# An antibody against a bacterial dehydratase

The starting design is an antibody Fv that sits over a strand and an acidic loop of its target, the 3-hydroxyacyl-[acyl-carrier-protein] dehydratase of Micromonospora sp. Llam0. Every structure and outcome described here is computed, not measured.

Target: MTPLDRVLEIQPGRRGVAIMNIPATLSLFDSHFPRFPVLPGVLLLQAMARLSSRVVGDGWRLRAAHRIQFRRFVQPGDQVVITAEVTADTDEVIELRAKAQIADSTVATARRLVLERV

Starting design: VH: QVQLVQSGAEVKETGESLNISCKVSGNSFAERSMSWVRQMPGNGLEWMGRIRPADSITNYRPSFQGHVTISADKSTSTAYLQWRSLKASDTAMYYCARRSTIKKKKNNKKKYRIIWGQGTMVTVSS VL: EIVMTQSPLTLPVTPGAPASISCRSSQSVKLATGISVLDWYLQKPGQSPQLLIYLASQRASGVPDRFSGSGSGTDFTLKISRVEAEDVGVYYCMQQLIPFDFGQGTRLEIK

Predicted structure:
């Protein structure tokens, strides 16, 4: 299963919006955690990075992520809206700000995702 | 070796349209941005805008937005700067420029250069 | 837009003497990685501009080591340790966060 279920909007080189649905049937919830299923934060970061790659196109690789915050747990049944927005472009490096929301409440942010040309 | 070859000098009147070109020799036209830079007589350099041909993303300095159009043709490796209606204040030298990676494998280090076209002189009389 | 302010605008120099050109940006041109995307260009009389320094301090290929760049964030300096006759021209700083911006230029002259 990919981390993005539907891309709602792509403005190339500017911003993107996507949806990630969290099904209860994911096997990772068997071990993370048996009494309290929680989506690992790394999967939210991966979703932000995948959307960012869709915004900037092929030929870019995630180099770094800065000031990542996980504010609320993401659990089975949640629908997560991922937003990514370009904040700097040097034609060699692109930086984006990304966030994840459930029902307009922010659950995760990445202040800067740094992409570099391959 | 990569070169940028611009179209020849132009003498025009106000109100006329104009399309000047910048052709890239060699590979890798589509992946990197091509910028256009204006230099009015006796003045400094002024960035006008850029296009990245692979995805056609364009950015303009606000003062040029709506006055000029920047475009590219990947099949001919050519970028264009276009006016629908020239003004006398468009009299200037116009350069194209782009970043190029020369050789990134020597000592495992990237090297960058900026390649500039020779310039296109545009003279607009009223 | 980021305003790039150079000082001085005209720099007369005795041959063999050092020269220093300042460039200040109205906003930081520093990426999250700490790198400042600031170029220096020289335009010799009658020629297209040529890159001297990129990323604030990196010399471009073929540029003599008497040229050096320094600074970070908003304040940058280009230094020439010993000015030669071939160094005559107009020097520009340029910030490389799209949309790009040039400084006004500094005309280096031999006196």

Numbering runs sequentially along each chain. Antibody residues are marked heavy or light, and all others belong to the target.

Heavy Arg50 and heavy Arg52 form salt bridges with Asp89 and Asp91, while heavy Arg32 and heavy Arg99 pair with Glu92. Light CDR1 rests against Thr90, Glu95 and Arg112, and light Ile98 makes a backbone hydrogen bond with Asp89. Each round edits the best design so far, called the template.

## The two CDR3 loops

Round 1. What does light Gln96→Ser + light Leu97→Arg do?

Prediction: The pair is expected to enhance affinity and becomes the template. Light position 96 only grazes the target with either residue. Light Leu97 was also peripheral, but the arginine hydrogen-bonds to the Thr87 backbone, packs against Ala88 and pairs backbone to backbone with Asp89. The pose shifts, and heavy Asn59 reaches the Pro12 backbone. A firmer hold on the strand may explain the gain, though neither edit is tested alone.

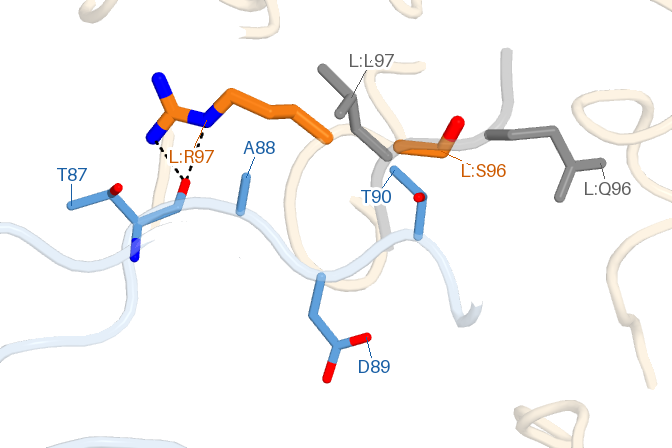
Light Gln96→Ser + light Leu97→Arg beside Thr87, Ala88, Asp89 and Thr90, with old side chains gray, new ones orange and target residues blue. The close-ups each come from a single predicted structure, whose polar contacts are dashed; the text follows the consensus of the predictions, so the two can differ.

Round 2. How does heavy Tyr112→Gln + heavy Arg113→Val in CDR3 fare?

Prediction: Affinity is expected to stay about level, so the template stands. Heavy position 112 exchanges packing on Thr90 for packing and a hydrogen bond with Glu92, apparently an even trade. Heavy position 113 has no lasting contact either way.

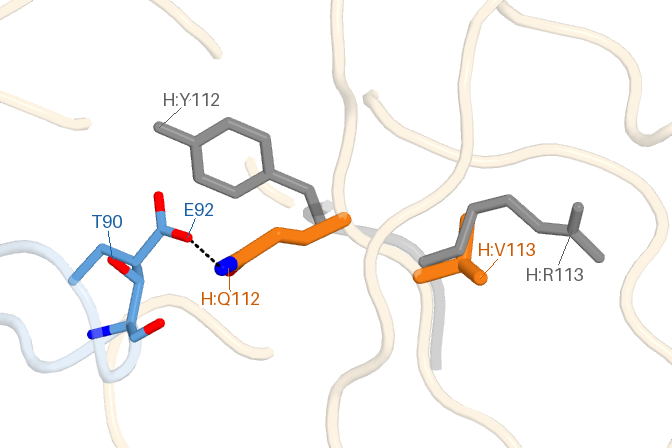
Heavy Tyr112→Gln + heavy Arg113→Val near Thr90 and Glu92.

## Around the acidic loop

Round 3. What follows from heavy Arg32→Tyr + heavy Arg52→Met, in CDR1 and CDR2?

Prediction: The result is a large predicted loss, with no reliable pose, and both edits are dropped. In the template, heavy Arg32 pairs with Glu92, and heavy Arg52 with Asp89 and Asp91. Removing two positive charges from this acidic patch is a plausible cause.

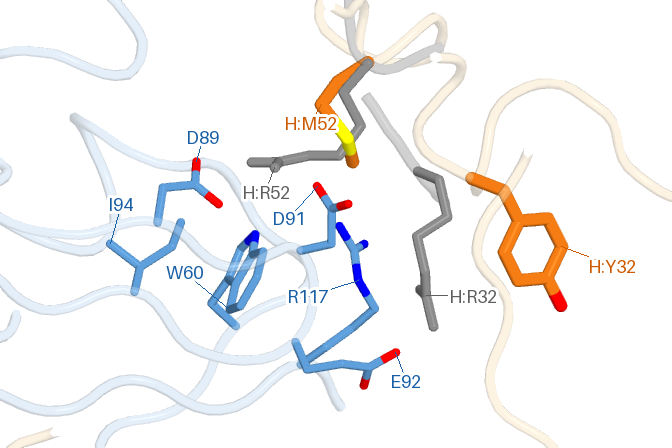
Heavy Arg32→Tyr + heavy Arg52→Met near Asp89, Asp91, Glu92 and Arg117.

Round 4. What about heavy Arg50→Tyr in CDR2 + light Ala32→Glu in CDR1?

Prediction: The predicted effect is strongly negative, and the template stays. The antibody finds no dependable placement. Tyrosine cannot reproduce the salt bridge from heavy Arg50 to Asp89, and glutamate puts an acid where light Ala32 hydrogen-bonded through its backbone to Glu95. Either change could be responsible.

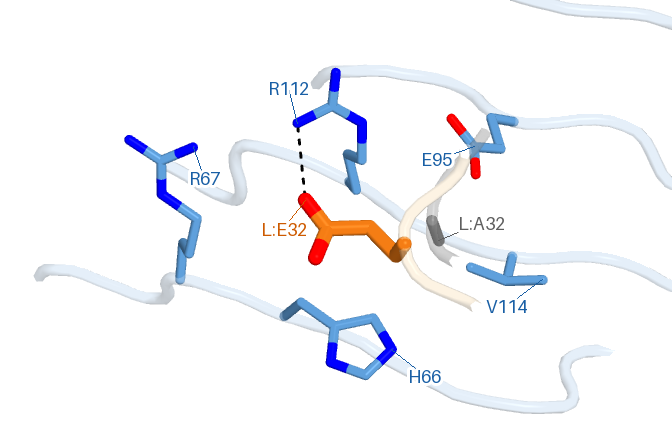
Light Ala32→Glu near His66, Glu95 and Arg112.

## The strand and neighbouring loops

Round 5. How does light Val37→Ile in CDR1 + light Ile98→Arg in CDR3 compare?

Prediction: Little change is predicted, and neither edit is kept. Light position 37 makes no persistent contact before or after. Light Ile98 lay against Val86 and Thr87, whereas arginine lies against Thr87 and Ala88 and hydrogen-bonds to the Val86 backbone, with no evident net benefit.

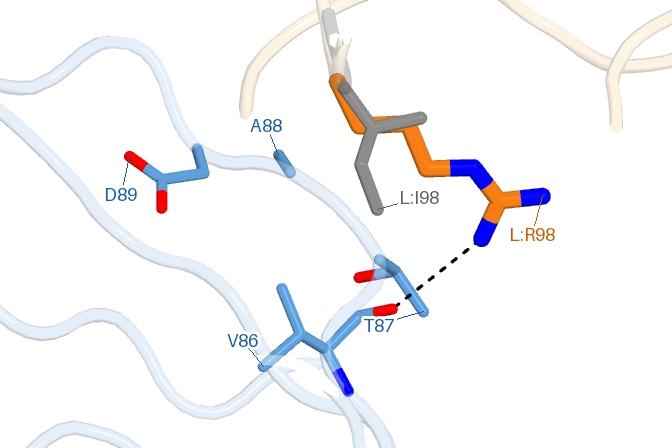
Light Ile98→Arg beside Val86, Thr87, Ala88 and Asp89.

Round 6. What happens with heavy Asn59→Asp in CDR2 + heavy Arg99→Ile in CDR3?

Prediction: These edits are expected to reduce affinity and are discarded. In the template, heavy Asn59 holds the Pro12 backbone and packs on Arg14, while heavy Arg99 grips Thr90 and pairs with Asp91. The variant binds in a different modelled pose, with the isoleucine on Ala24 and Thr25 and the aspartate brushing Ile102 and Ala103. Losing those polar anchors may let it move.

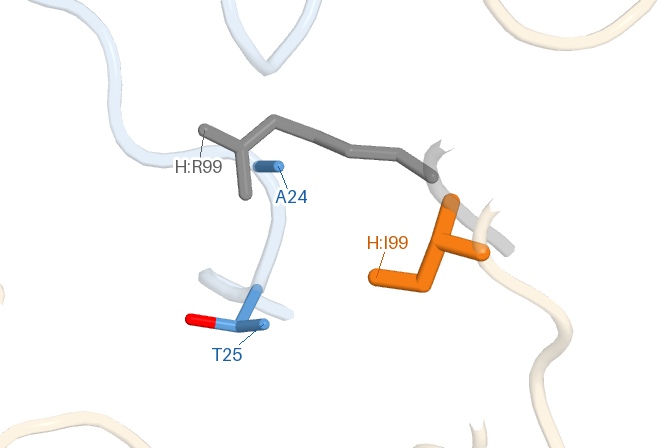
Heavy Arg99→Ile in an overlay of the two designs, with Ala24 and Thr25.

Round 7. What does heavy Ser33→Ala in CDR1 + light Ile98→Gly do?

Prediction: The predicted effect is roughly neutral, leaving the template in place. Alanine gives up the serine's side-chain hydrogen bond to Asp91 but keeps the backbone one. Glycine loses the packing on Val86 and Thr87. Heavy Arg52 also releases Asp89, but new salt bridges, heavy Lys111 to Glu92 and light Arg97 to Glu95, may compensate.

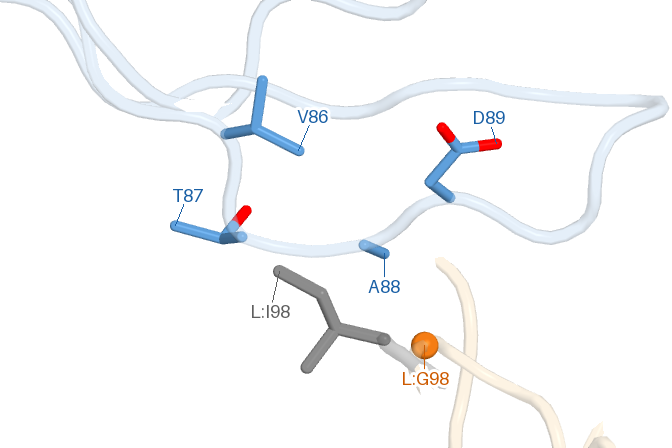
Light Ile98→Gly beside Val86, Thr87, Ala88 and Asp89.

Round 8. And heavy Ser33→Arg + light Arg97→Ile?

Prediction: A steep loss is predicted, so neither carries forward. The new arginine reaches Trp60, Asp89 and the loop backbone, but the pose shifts and heavy Arg52 loses Asp89. Light Ile97 packs on Ala88 and Thr90 without the former hydrogen bonds to the strand. Crowding at the loop, a looser hold on the strand, or both may outweigh the added salt bridge.

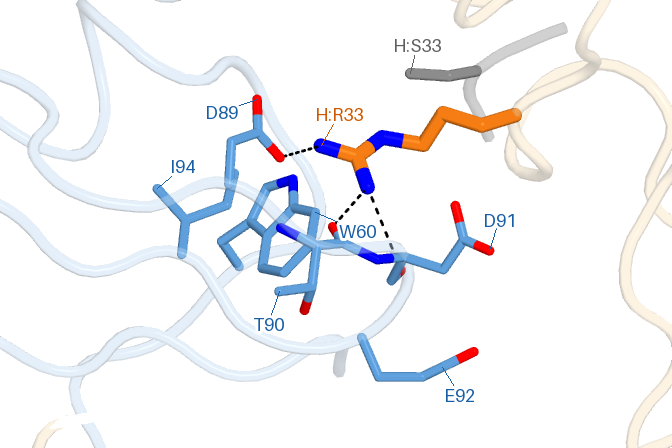
Heavy Ser33→Arg in an overlay of the two designs, with Trp60, Asp89, Thr90 and Asp91.

## Contacts with Thr90 and Asp91

Round 9. What comes of heavy Ser33→Ala + heavy Arg99→Trp?

Prediction: Expected affinity falls sharply, no convincing pose emerges, and the template stays. Because the alanine was tolerated in round 7, suspicion falls on tryptophan. It cannot form the arginine's salt bridge to Asp91, and its double ring may fit poorly beside Thr90.

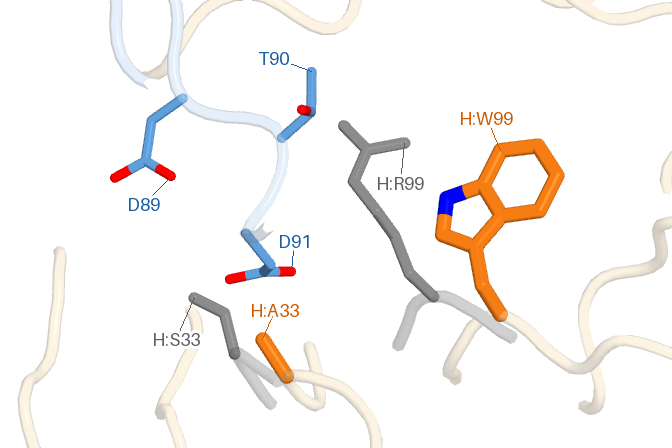
Heavy Ser33→Ala + heavy Arg99→Trp in an overlay of the two designs, with Asp89, Thr90 and Asp91.

Round 10. How does heavy Glu31→Gly in CDR1 + heavy Arg52→Ser fare?

Prediction: The predicted effect is heavily negative, without a settled pose, and the pair is dropped. Glycine has no side chain to rest on Arg117 as heavy Glu31 did, and serine cannot form salt bridges to Asp89 and Asp91. This second loss involving heavy Arg52 suggests that its charge matters, although it is never changed alone.

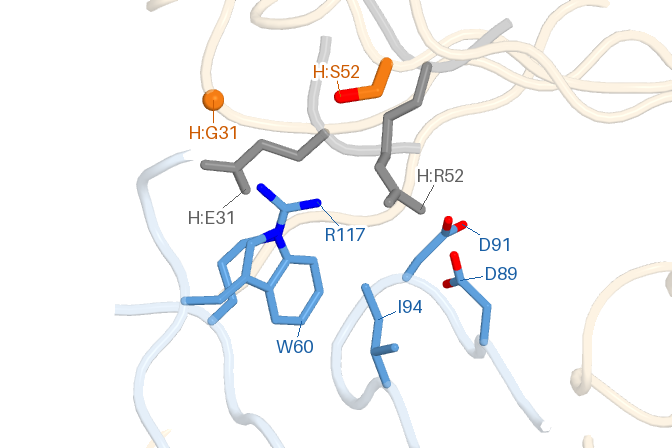
Heavy Glu31→Gly + heavy Arg52→Ser near Asp89, Asp91 and Arg117.

Round 11. What about heavy Arg99→Gln + light Leu31→Phe in CDR1?

Prediction: This is a large predicted loss, with an uncertain pose, so the template holds. Both original residues pack on Thr90, and the backbone of light Leu31 also hydrogen-bonds to Arg112. Glutamine is shorter than arginine and uncharged, while phenylalanine is bulkier than leucine. Either could spoil the fit around Thr90.

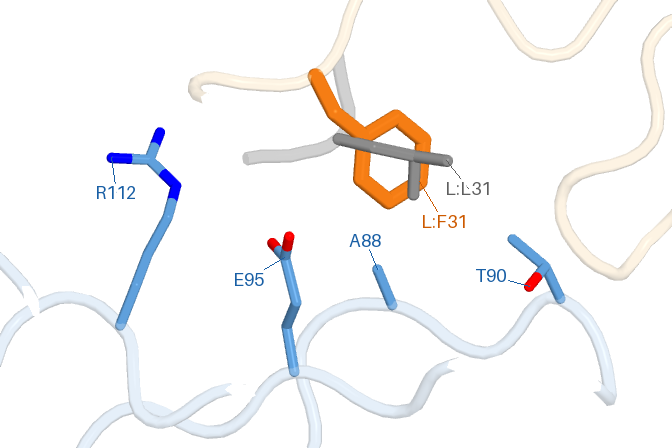
Light Leu31→Phe near Ala88, Thr90, Glu95 and Arg112.

Round 12. What does heavy Glu31→Asp + heavy Arg32→Tyr do?

Prediction: No appreciable change is expected, and the edits are not adopted. Aspartate keeps the contacts with Arg117 and adds a salt bridge. Tyrosine still packs on Asp91 and Glu92, replacing the salt bridge to Glu92 with a hydrogen bond. Its tolerance here points to heavy Arg52→Met as the likelier problem in round 3.

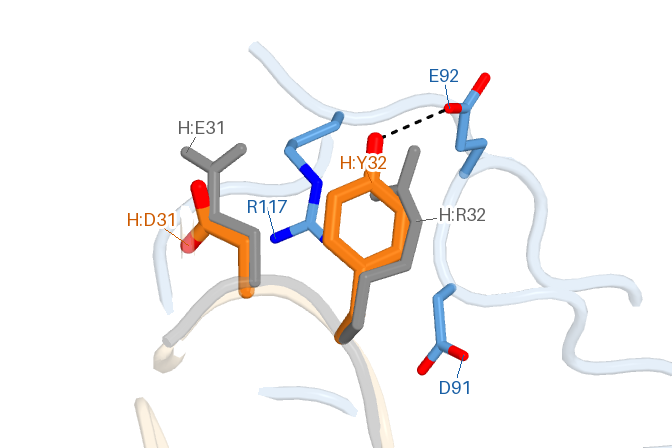
Heavy Glu31→Asp + heavy Arg32→Tyr beside Asp91, Glu92 and Arg117.

## CDR3 and its surroundings

Round 13. How does heavy Lys104→Ile + light Pro99→Asp, both in CDR3 loops, compare?

Prediction: The pair brings a predicted gain and becomes the template. Heavy position 104 has no stable contact with either residue. Light Pro99 only skimmed Asp89, but aspartate forms a salt bridge with Arg14. Heavy Arg50 now also lies near Arg14, so the acid may ease their repulsion. This is a plausible explanation, though the edits are not separated.

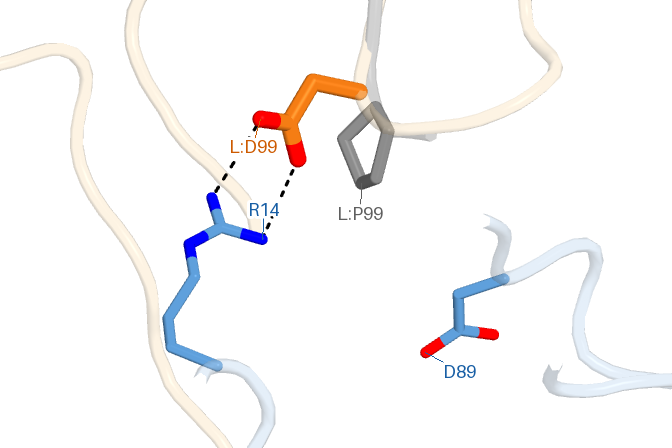
Light Pro99→Asp near Arg14 and Asp89.

Round 14. What follows from heavy Asp55→Asn in CDR2 + heavy Arg99→Tyr?

Prediction: Predicted affinity is essentially unchanged, and the template stays. Heavy position 55 remains marginal, near Val56. Tyrosine loses the arginine's hydrogen bond and salt bridge but packs on Thr90 and Asp91. Positive charge therefore seems dispensable here, and the earlier losses may reflect side-chain shape or the accompanying edits.

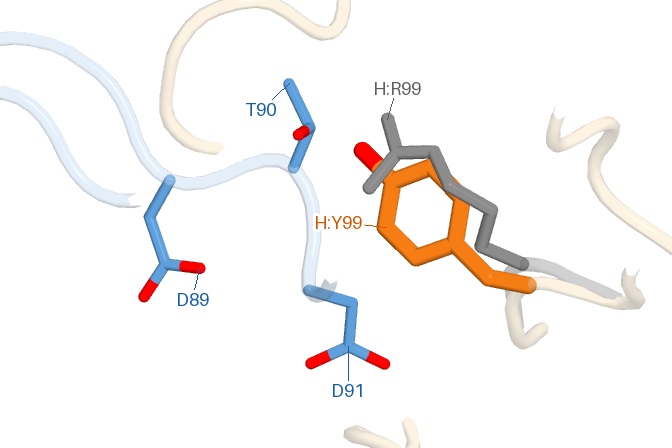
Heavy Arg99→Tyr beside Asp89, Thr90 and Asp91.

## What the target wants

The best design comes from round 13 and carries light Gln96→Ser + light Leu97→Arg + light Pro99→Asp + heavy Lys104→Ile. Its modelled interface is confident, and its predicted gain over the start is large.

Final design: VH: QVQLVQSGAEVKETGESLNISCKVSGNSFAERSMSWVRQMPGNGLEWMGRIRPADSITNYRPSFQGHVTISADKSTSTAYLQWRSLKASDTAMYYCARRSTIKIKKNNKKKYRIIWGQGTMVTVSS VL: EIVMTQSPLTLPVTPGAPASISCRSSQSVKLATGISVLDWYLQKPGQSPQLLIYLASQRASGVPDRFSGSGSGTDFTLKISRVEAEDVGVYYCMQSRIDFDFGQGTRLEIK

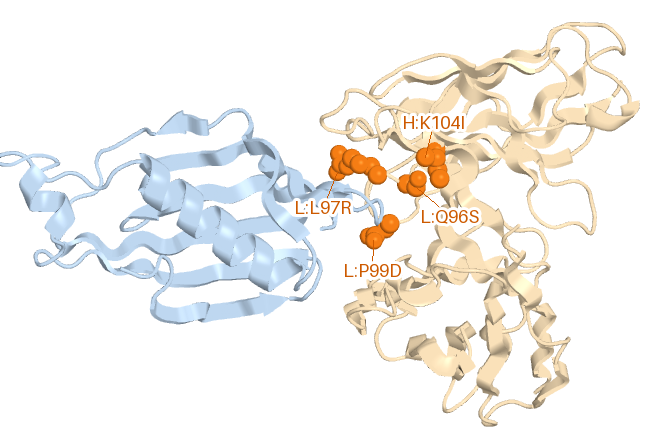
The whole final complex, with the target pale blue, the antibody pale orange and side chains that differ from the start as orange spheres.

The predictions favor arginines at heavy 50 and 52 facing the Asp89–Asp91 patch, an arginine at light 97 hydrogen-bonding along the Thr87–Asp89 strand, and an acid at light 99 opposite Arg14. They also support a small residue at heavy 33, arginine or tyrosine at heavy 32 and 99, and an acid at heavy 31 beside Arg117. Light 98 accepts very different side chains.

They argue against removing the heavy CDR2 arginines, placing isoleucine at light 97, or adding bulk at heavy 33 and light 31. Aspartate at heavy 59, glutamate at light 32, and isoleucine, tryptophan or glutamine at heavy 99 also accompany predicted losses. All these edits come in pairs, so individual preferences remain inferences.